# Reading a Minibinder Interface on a DUF5615 Domain-Containing Protein

The surface that this binder covers on its target, a DUF5615 domain-containing protein, is mostly helical, with small alanine and serine side chains lying among larger, often charged ones. The binder is a 74-residue minibinder with three helices. All structures and outcomes here come from computational prediction of the interface, not from measurement.

Target sequence: MPHKFIAYRAVDSELIAAMRSNQHEVYYATELDADTSEEALCQKANGERYILLTGDKAFAQELYENQRIQFGLMLVDVREENVHARAKVVLDAIDENQDQLIGNFATVTKQSVRLKVIQGA

Starting binder sequence: SEERRIAREFKREAYGIYRATFDRPTAEGFREALAALEELRRRYEGRFVLPEMELDHRFVVDILRRNLREAEAA

Modelled complex:
């Protein structure tokens, strides 16, 4: 089943394209809006039921610890040189965990997906 | 709306062309994908009814052009 994502901070364009090619709706925060605030993106994610997708580990931890994201949060931490291989890891992680992505903070690495329940979600 | 349906179908086709390059990530494969995107745009000539269609087309073309340059440099 397709999911809705907001891609923000350290998400490469190849991953966005790969996700869109698999029927996922990906709102790329910088495409149409030069002045995108973090607060507005978090509000959109929570209010319109988007999973927030980021490659920025510190940002993801801050969002999780301060309960700024309630619907779903995904950190991509895949150390892979080939951009297609990186995208495949993320797509496989989405496919394998898709019903568990809602309400969870997912950390995706080359080797595993770690899920932590978003408290208050 | 019919406009959103047209844009959705265009998007599906454009990203489908990009996805096909996963099986042929070579200079030839990227050239073929760029040609297919040009043909896709031609098929929708006069039917670019929402601005997101231009953004989707440009996004995929820019990625493929970068991939082609990298494949030719290798």
């Amino acid at each position: 089943m397709p999911h809705k994502f907001i891609a923000y901070r350290a998400v490469d364009s190849e991953l966005i394209a790969a996700m869109r090619s698999n029927q996922h709706e990906v709102y790329y925060a910088t495409e149409l809006d030069a002045d995108t605030s973090e607060e507005a993106l978090c509000q959109k994610a929570n209010g319109e039921r988007y999973i927030l997708l980021t490659g920025d580990k510190a940002f993801a931890q801050e969002l999780y610890e301060n309960q700024r994201i309630q619907f779903g949060l995904m950190l991509v931490d895949v150390r892979e040189e080939n951009v297609h291989a990186r995208a495949k890891v993320v797509l496989d992680a989405i496919d394998e965990n898709q019903d568990q992505l809602i309400g969870n903070f997912a950390t995706v690495t080359k080797q595993s997906v770690r899920l932590k329940v978003i408290q208050g979600a | 709306s019919e406009e959103r349906r047209i844009a959705r179908e265009f998007k599906r086709e454009a990203y489908g062309i990009y996805r096909a390059t996963f099986d042929r990530p070579t200079a030839e494969g990227f050239r073929e994908a760029l040609a297919a995107l040009e043909e896709l745009r031609r098929r929708y000539e006069g039917r670019f009814v929402l601005p997101e269609m231009e953004l989707d087309h440009r996004f995929v073309v820019d990625i493929l052009r970068r991939n082609l340059r990298e494949a030719e440099a290798a």

At the start, binder helix 1 lays Tyr15, Tyr18, Arg19 and Phe22 across the target's Ala17, Ala18, Arg20, Ser21 and His84, with binder Lys11 also against Arg20. From helix 3, Phe59, Ile63, Arg66 and Asn67 cover the area around target Ser13 and Glu14. Each design is compared with the parent sequence, meaning the best one so far.

## Helix 1 around target Arg20

Problem: Binder Tyr15 rests on target Ala17, Arg20 and Ser21 and hydrogen-bonds to Arg20, while binder His57, in helix 3, has no steady target contact. Is Y15F+H57F predicted to bind better than the parent sequence, worse, or the same?

Solution: Worse. The binder can no longer be placed with confidence. Loss of the tyrosine hydroxyl may be responsible, but the two mutations cannot be separated.

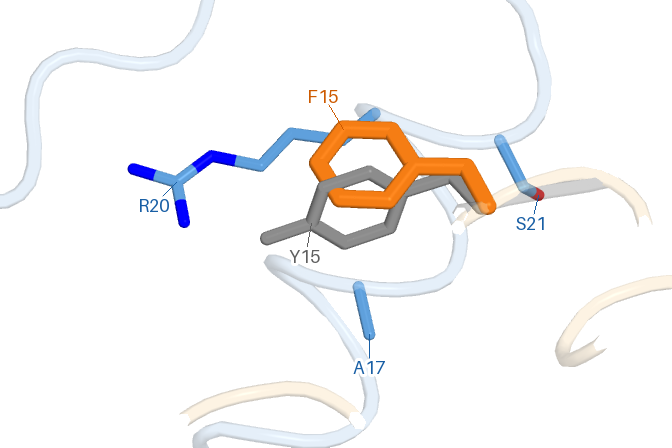
Y15F is laid onto the parent's pose beside target Ala17, Arg20 and Ser21, with the old side chain gray, the new one orange and target residues blue. Each close-up shows one of several predicted models, with close polar atoms joined by dashes; the text follows the consensus of the predictions, so the two can differ.

Problem: If Y15R replaced the binder ring that covers target Ala17, Arg20 and Ser21, would predicted binding suffer?

Solution: Yes, it would suffer, and no reliable pose emerges. Arginine probably lacks the ring's fit, and it would bring a positive charge close to target Arg20.

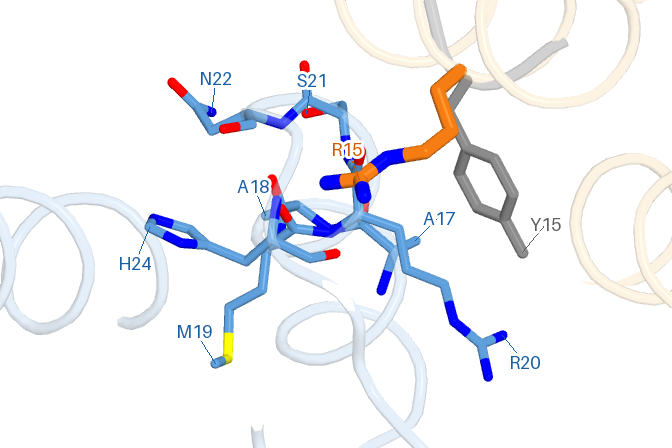
Y15R is overlaid on the parent's pose, with target Ala17 through Asn22 and His24.

Problem: Binder Ala14, in helix 1, makes no consistent contact with the target. Is predicted binding preserved in A14L?

Solution: Preserved and improved, so A14L joins the parent sequence. Leu14 makes no steady contact either, and binder Asp56 now lies near the like-charged target Glu31, which does not explain a gain. Leucine may improve packing within the binder.

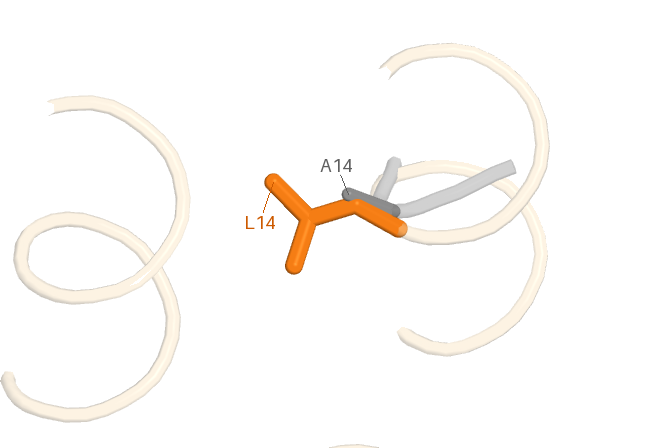
A14L is shown with no target residue close enough to draw.

Problem: Y15H puts a smaller, more polar ring where binder Tyr15 meets target Ala17, Arg20 and Ser21. Is modelled binding better, worse, or the same?

Solution: Worse. His15 still touches target Arg20 and Ser21 and hydrogen-bonds to the Arg20 backbone, but it misses Ala17. New contacts from binder Tyr18, Thr21 and Phe22 to the target's Glu14 backbone, His84 and Ala87, respectively, apparently cannot make up for the tyrosine's fit.

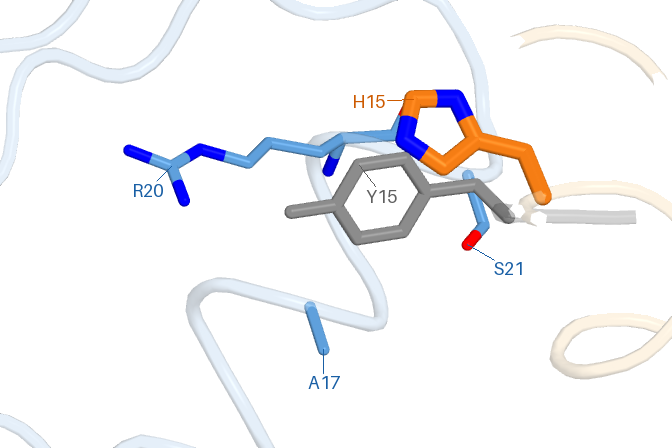
Y15H appears beside target Ala17, Arg20 and Ser21.

Problem: Binder Tyr15 covers the patch around target Arg20, and binder Phe30, in helix 2, leans on target His84. If Y15R+F30N were made, would predicted binding suffer?

Solution: Yes, severely, and the binder's placement becomes uncertain. Both aromatic side chains give way to polar ones. Y15R alone is already unfavorable in the earlier parent, so the share due to F30N is unclear.

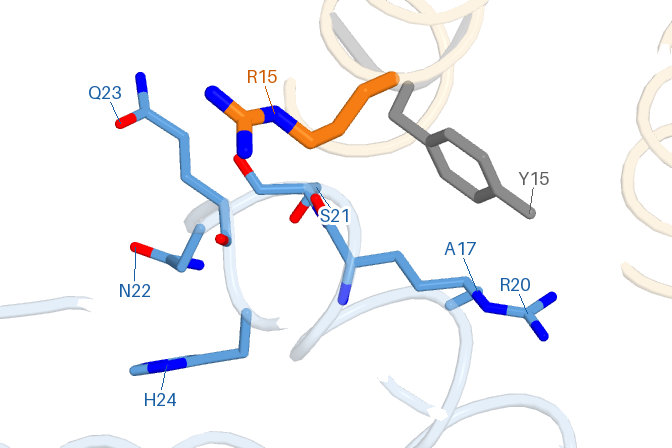
Y15R from this design is laid onto the parent's pose near target Ala17 and Arg20 through His24.

## Helix 3 and the far end of helix 1

Problem: Binder Phe59, in helix 3, spans target Ser13, Ile16, Ala17 and Tyr28. Is computed binding preserved in F59M?

Solution: Yes, essentially preserved, though the parent sequence keeps Phe59. Met59 reaches only target Ser13 and Ala17. Binder Tyr18 gains a hydrogen bond to target Glu14, while binder Arg66 loses its bond to target Ser13. A flexible hydrophobic side chain seems an adequate substitute for this ring.

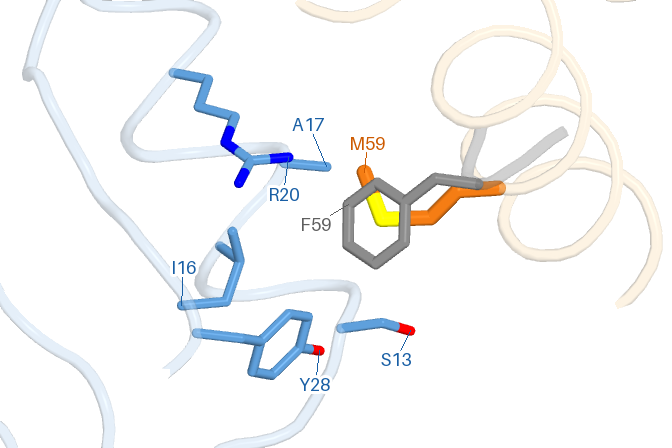
F59M is shown with target Ser13, Ile16, Ala17, Arg20 and Tyr28.

Problem: Binder Phe22, late in helix 1, sits against target Ala18 and His84. Is F22Y expected to bind better, worse, or the same?

Solution: Worse. The pose shifts, and Tyr22 instead lies against target Glu81 and hydrogen-bonds to its backbone. The added hydroxyl may be poorly accommodated at the original site, since burying a polar group without a partner is costly.

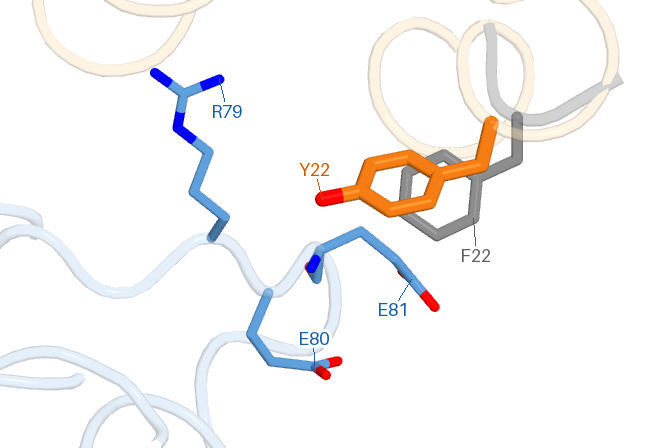
F22Y is shown near target Arg79, Glu80 and Glu81, with the parent binder laid onto the new pose.

Problem: Binder Arg19, in helix 1, lies against target Ser21. If R19S were made, would modelled binding suffer?

Solution: Yes, it would. Ser19 finds no steady partner, and the binder adopts a different pose. Arginine's long side chain probably supplies a reach that serine cannot match.

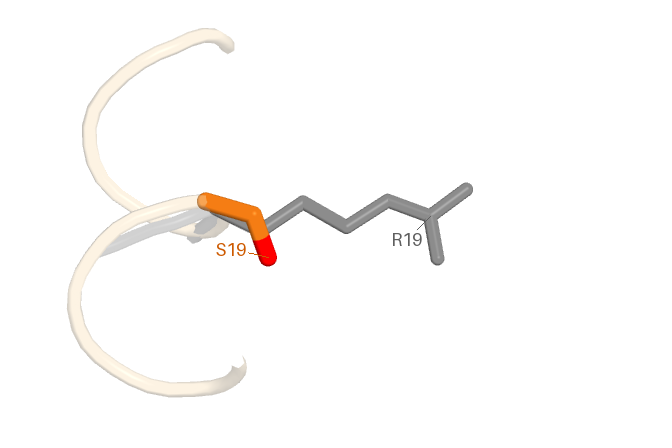
R19S is shown with the parent binder laid onto the new pose and no target residue near enough to draw.

Problem: F22L swaps the binder ring touching target Ala18 and His84 for a branched aliphatic side chain. Is predicted binding preserved?

Solution: Preserved and improved, and F22L is carried forward. Leu22 keeps the contact with target Ala18 but not with His84. Taken with the tyrosine result, this suggests that a compact, nonpolar side chain fits more comfortably here.

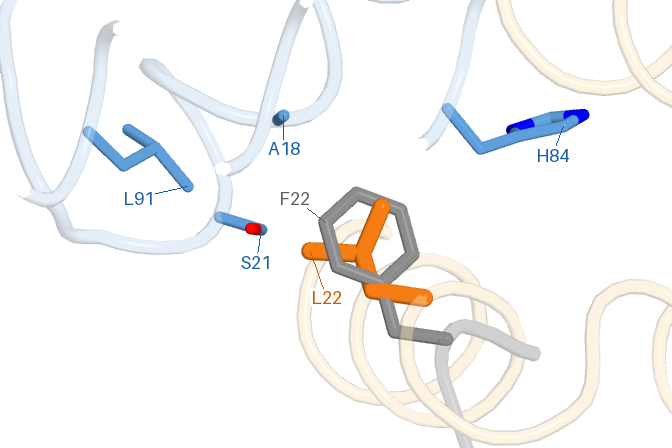
F22L appears among target Ala18, Ser21, His84 and Leu91.

Problem: Binder Asp23, at the end of helix 1, has no steady partner on the target. Is D23I predicted to bind better, worse, or the same?

Solution: Far worse. Ile23 has no steady partner either, so the contacts do not explain the drop. Losing the negative charge, or placing a beta-branched residue at the helix end, might matter.

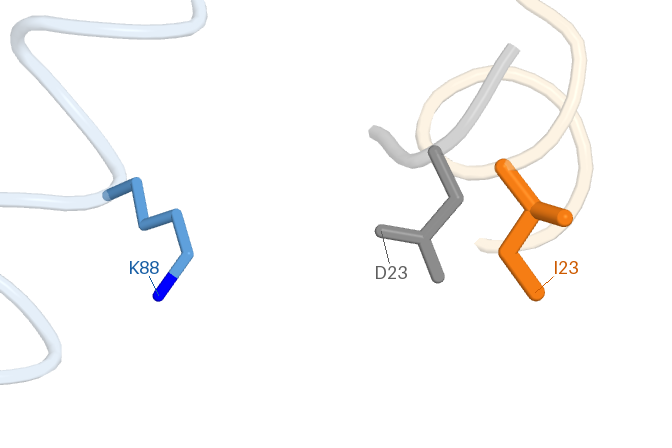
D23I is shown with target Lys88.

Problem: Binder Ile63, in helix 3, presses on target Ser13 and Glu14. If I63V were made, would computed binding suffer?

Solution: Yes, it would suffer. Val63 touches the same target residues, but with one carbon fewer it probably fills the space less snugly.

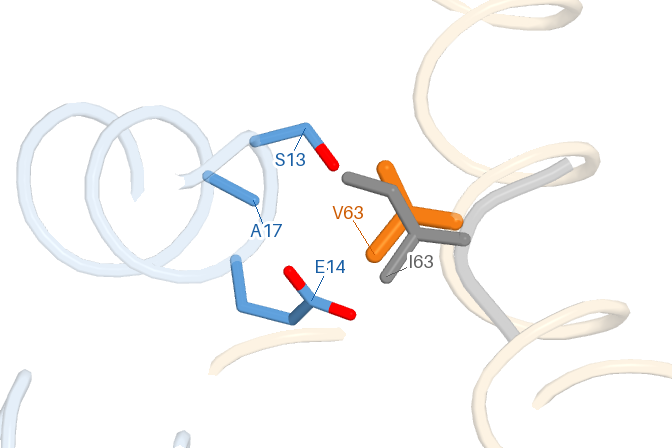
I63V is drawn beside target Ser13, Glu14 and Ala17.

Problem: R19N puts a short, neutral amide where binder Arg19 meets target Ser21. Is predicted binding preserved?

Solution: No, it is greatly reduced, and the model settles on no dependable pose. As with serine, the likely loss is arginine's length, its charge, or both.

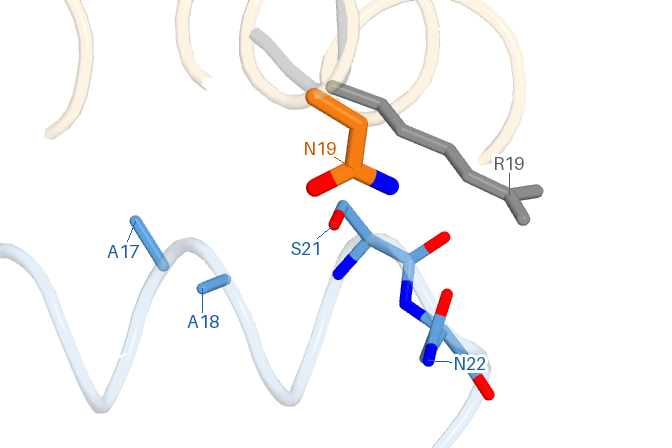
R19N is superimposed on the parent's pose by target Ala17, Ala18, Ser21 and Asn22.

## The aromatic contacts and their surroundings

Problem: Binder Tyr15 contacts target Ala17, Arg20 and Ser21, and binder Tyr18, a turn along helix 1, covers target Ala17 and Ala18. Is modelled binding of Y15T+Y18H better, worse, or the same?

Solution: Far worse, with no trustworthy placement of the binder. Shrinking both side chains probably strips away much of the central packing, though neither mutation can be blamed alone.

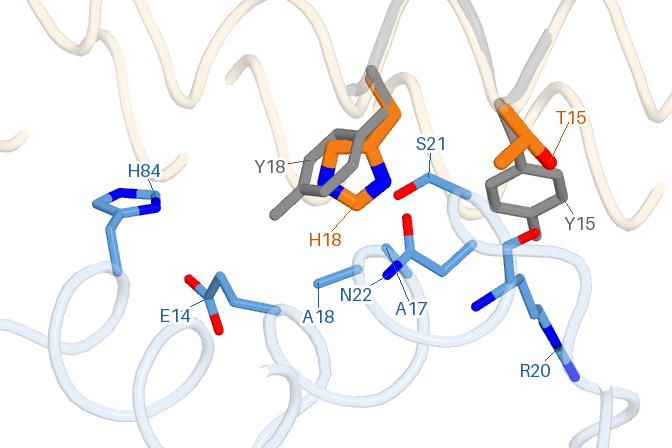
Y15T+Y18H is laid onto the parent's pose among target residues including Glu14, Ala17, Ala18, Arg20 and Ser21.

Problem: In the current parent sequence, binder Phe30 only grazes target His84. If F30Q were made, would predicted binding suffer?

Solution: Yes, badly. Gln30 has no steady target contact, and binder Tyr18 and Leu22 both lose touch with target Ala18, although binder Arg19 gains a hydrogen bond to the backbone of target Ser21. Phe30 may act as a hydrophobic support that positions these helix 1 residues.

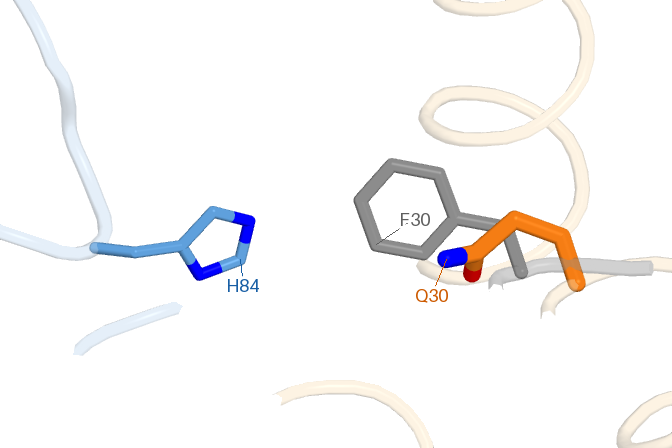
F30Q is shown next to target His84.

Problem: Y18F removes the hydroxyl from the binder ring lying over target Ala17 and Ala18. Is computed binding preserved?

Solution: Preserved and improved, so Y18F enters the parent sequence. Phe18 keeps both alanine contacts and adds target Glu14. Binder Asp23 forms a salt bridge with target Lys88, and binder Asn67 engages target Glu14 and His84, while binder Ile63 and Arg66 lose their contacts with Glu14. A fully nonpolar ring plausibly suits the alanine patch better.

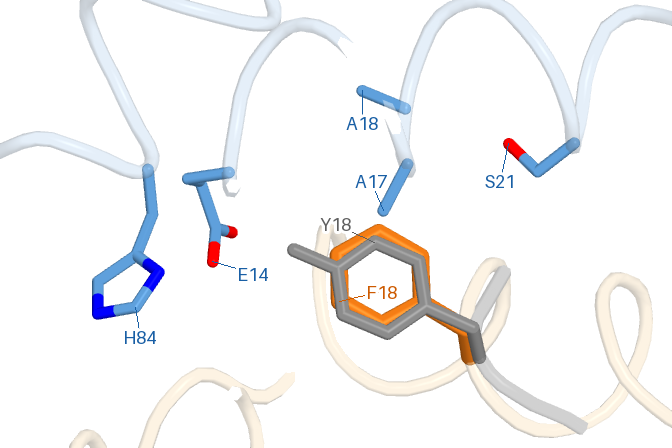
Y18F appears with target Glu14, Ala17, Ala18, Ser21 and His84.

Problem: Binder Leu55, in helix 3, makes no lasting contact with the target. Is L55R expected to bind better, worse, or the same?

Solution: About the same, and Leu55 stays. Arg55 touches target Glu31, but no salt bridge appears despite their opposite charges. A contact at this edge probably contributes little.

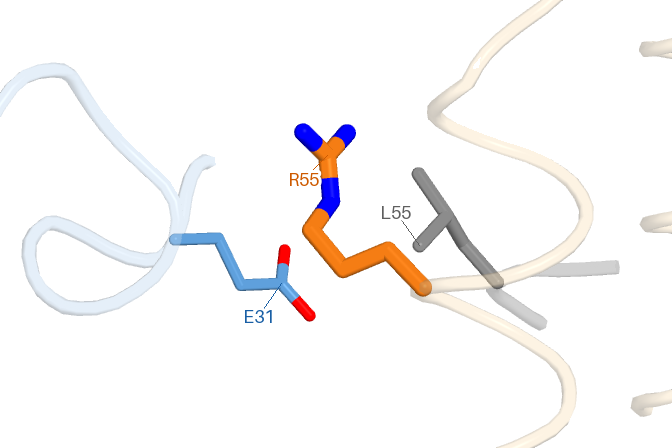
L55R is drawn with target Glu31.

Problem: Binder Tyr15 still rests on target Ala17, Arg20 and Ser21, with its hydrogen bond to Arg20. If Y15W were made, would predicted binding suffer?

Solution: Yes, greatly. Trp15 covers the same residues but lacks the hydrogen bond, and binder Phe18 loses contact with target Glu14. The site seems to favor tyrosine's particular combination of ring size and hydroxyl.

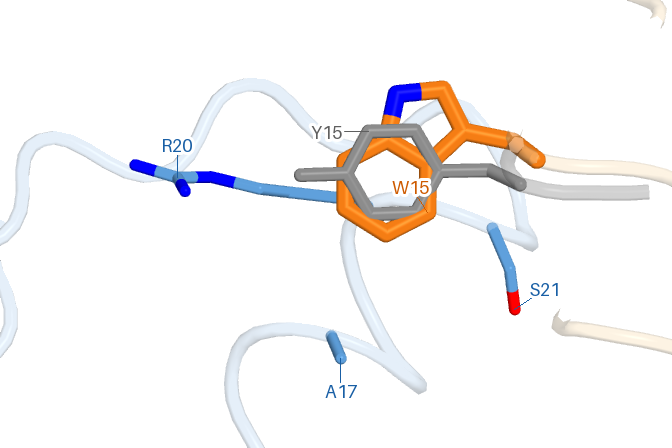
Y15W is shown against target Ala17, Arg20 and Ser21.

Problem: In the current parent sequence, neither Glu3 nor Lys11 of binder helix 1 touches the target steadily. Is modelled binding preserved in E3A+K11L?

Solution: Preserved and improved, and both mutations are kept. Neither new residue makes a steady target contact, but binder Leu22 now reaches target His84, and binder Ile63 and Arg66 regain their packing and salt bridge, respectively, with target Glu14. The effect may be indirect, perhaps through a steadier helix 1, and cannot be assigned to either mutation.

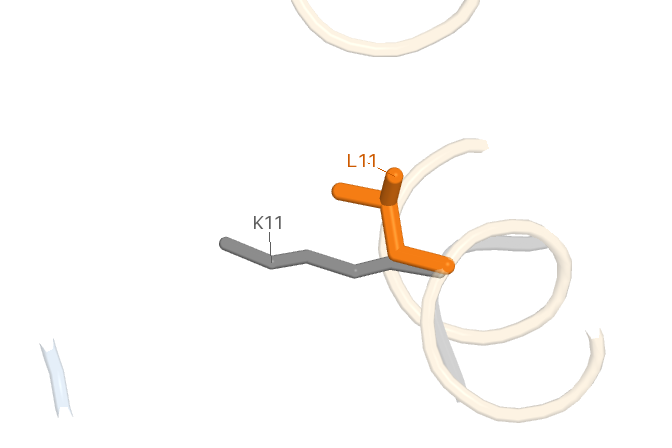
K11L is shown with no target residue within drawing range.

## The whole interface

The best design overall carries E3A+K11L+A14L+Y18F+F22L. It is predicted to bind far better than the starting sequence, and its interface is modelled with confidence.

Final binder sequence: SEARRIAREFLRELYGIFRATLDRPTAEGFREALAALEELRRRYEGRFVLPEMELDHRFVVDILRRNLREAEAA

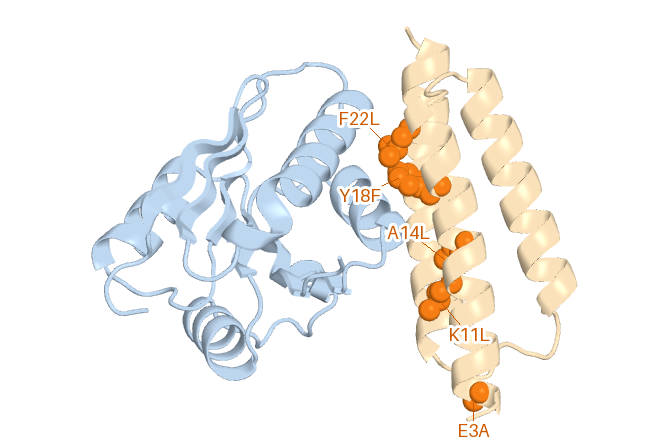
The final complex shows the target in pale blue and the binder in pale orange, with side chains that differ from the start as orange spheres.

The predictions favor a binder that covers target Ala17 and Ala18 with well-fitted nonpolar groups and meets the surrounding charges with polar ones. On binder helix 1, that means tyrosine at 15 to pack and hydrogen-bond at target Arg20, phenylalanine at 18 over the alanines, and a long arginine at 19 to reach target Ser21. Leucine is favored at 22, where it ends up against target His84 and Lys88, and aspartate at 23, where it pairs with Lys88.

On binder helix 3, position 59 accepts phenylalanine or methionine, and 63 does better with isoleucine than valine. Binder Arg66 and Asn67 supply polar contacts to target Ser13, Glu14 and His84, though no mutation tests them. Positions with little or no direct contact also count: the predictions favor leucine at binder position 14 and phenylalanine at 30.

They disfavor replacing binder Tyr15, shortening Arg19 or Ile63, adding polar groups at 22 or 30, and trading Asp23 for isoleucine. A new contact alone is a poor guide, since several designs gain one without any predicted improvement.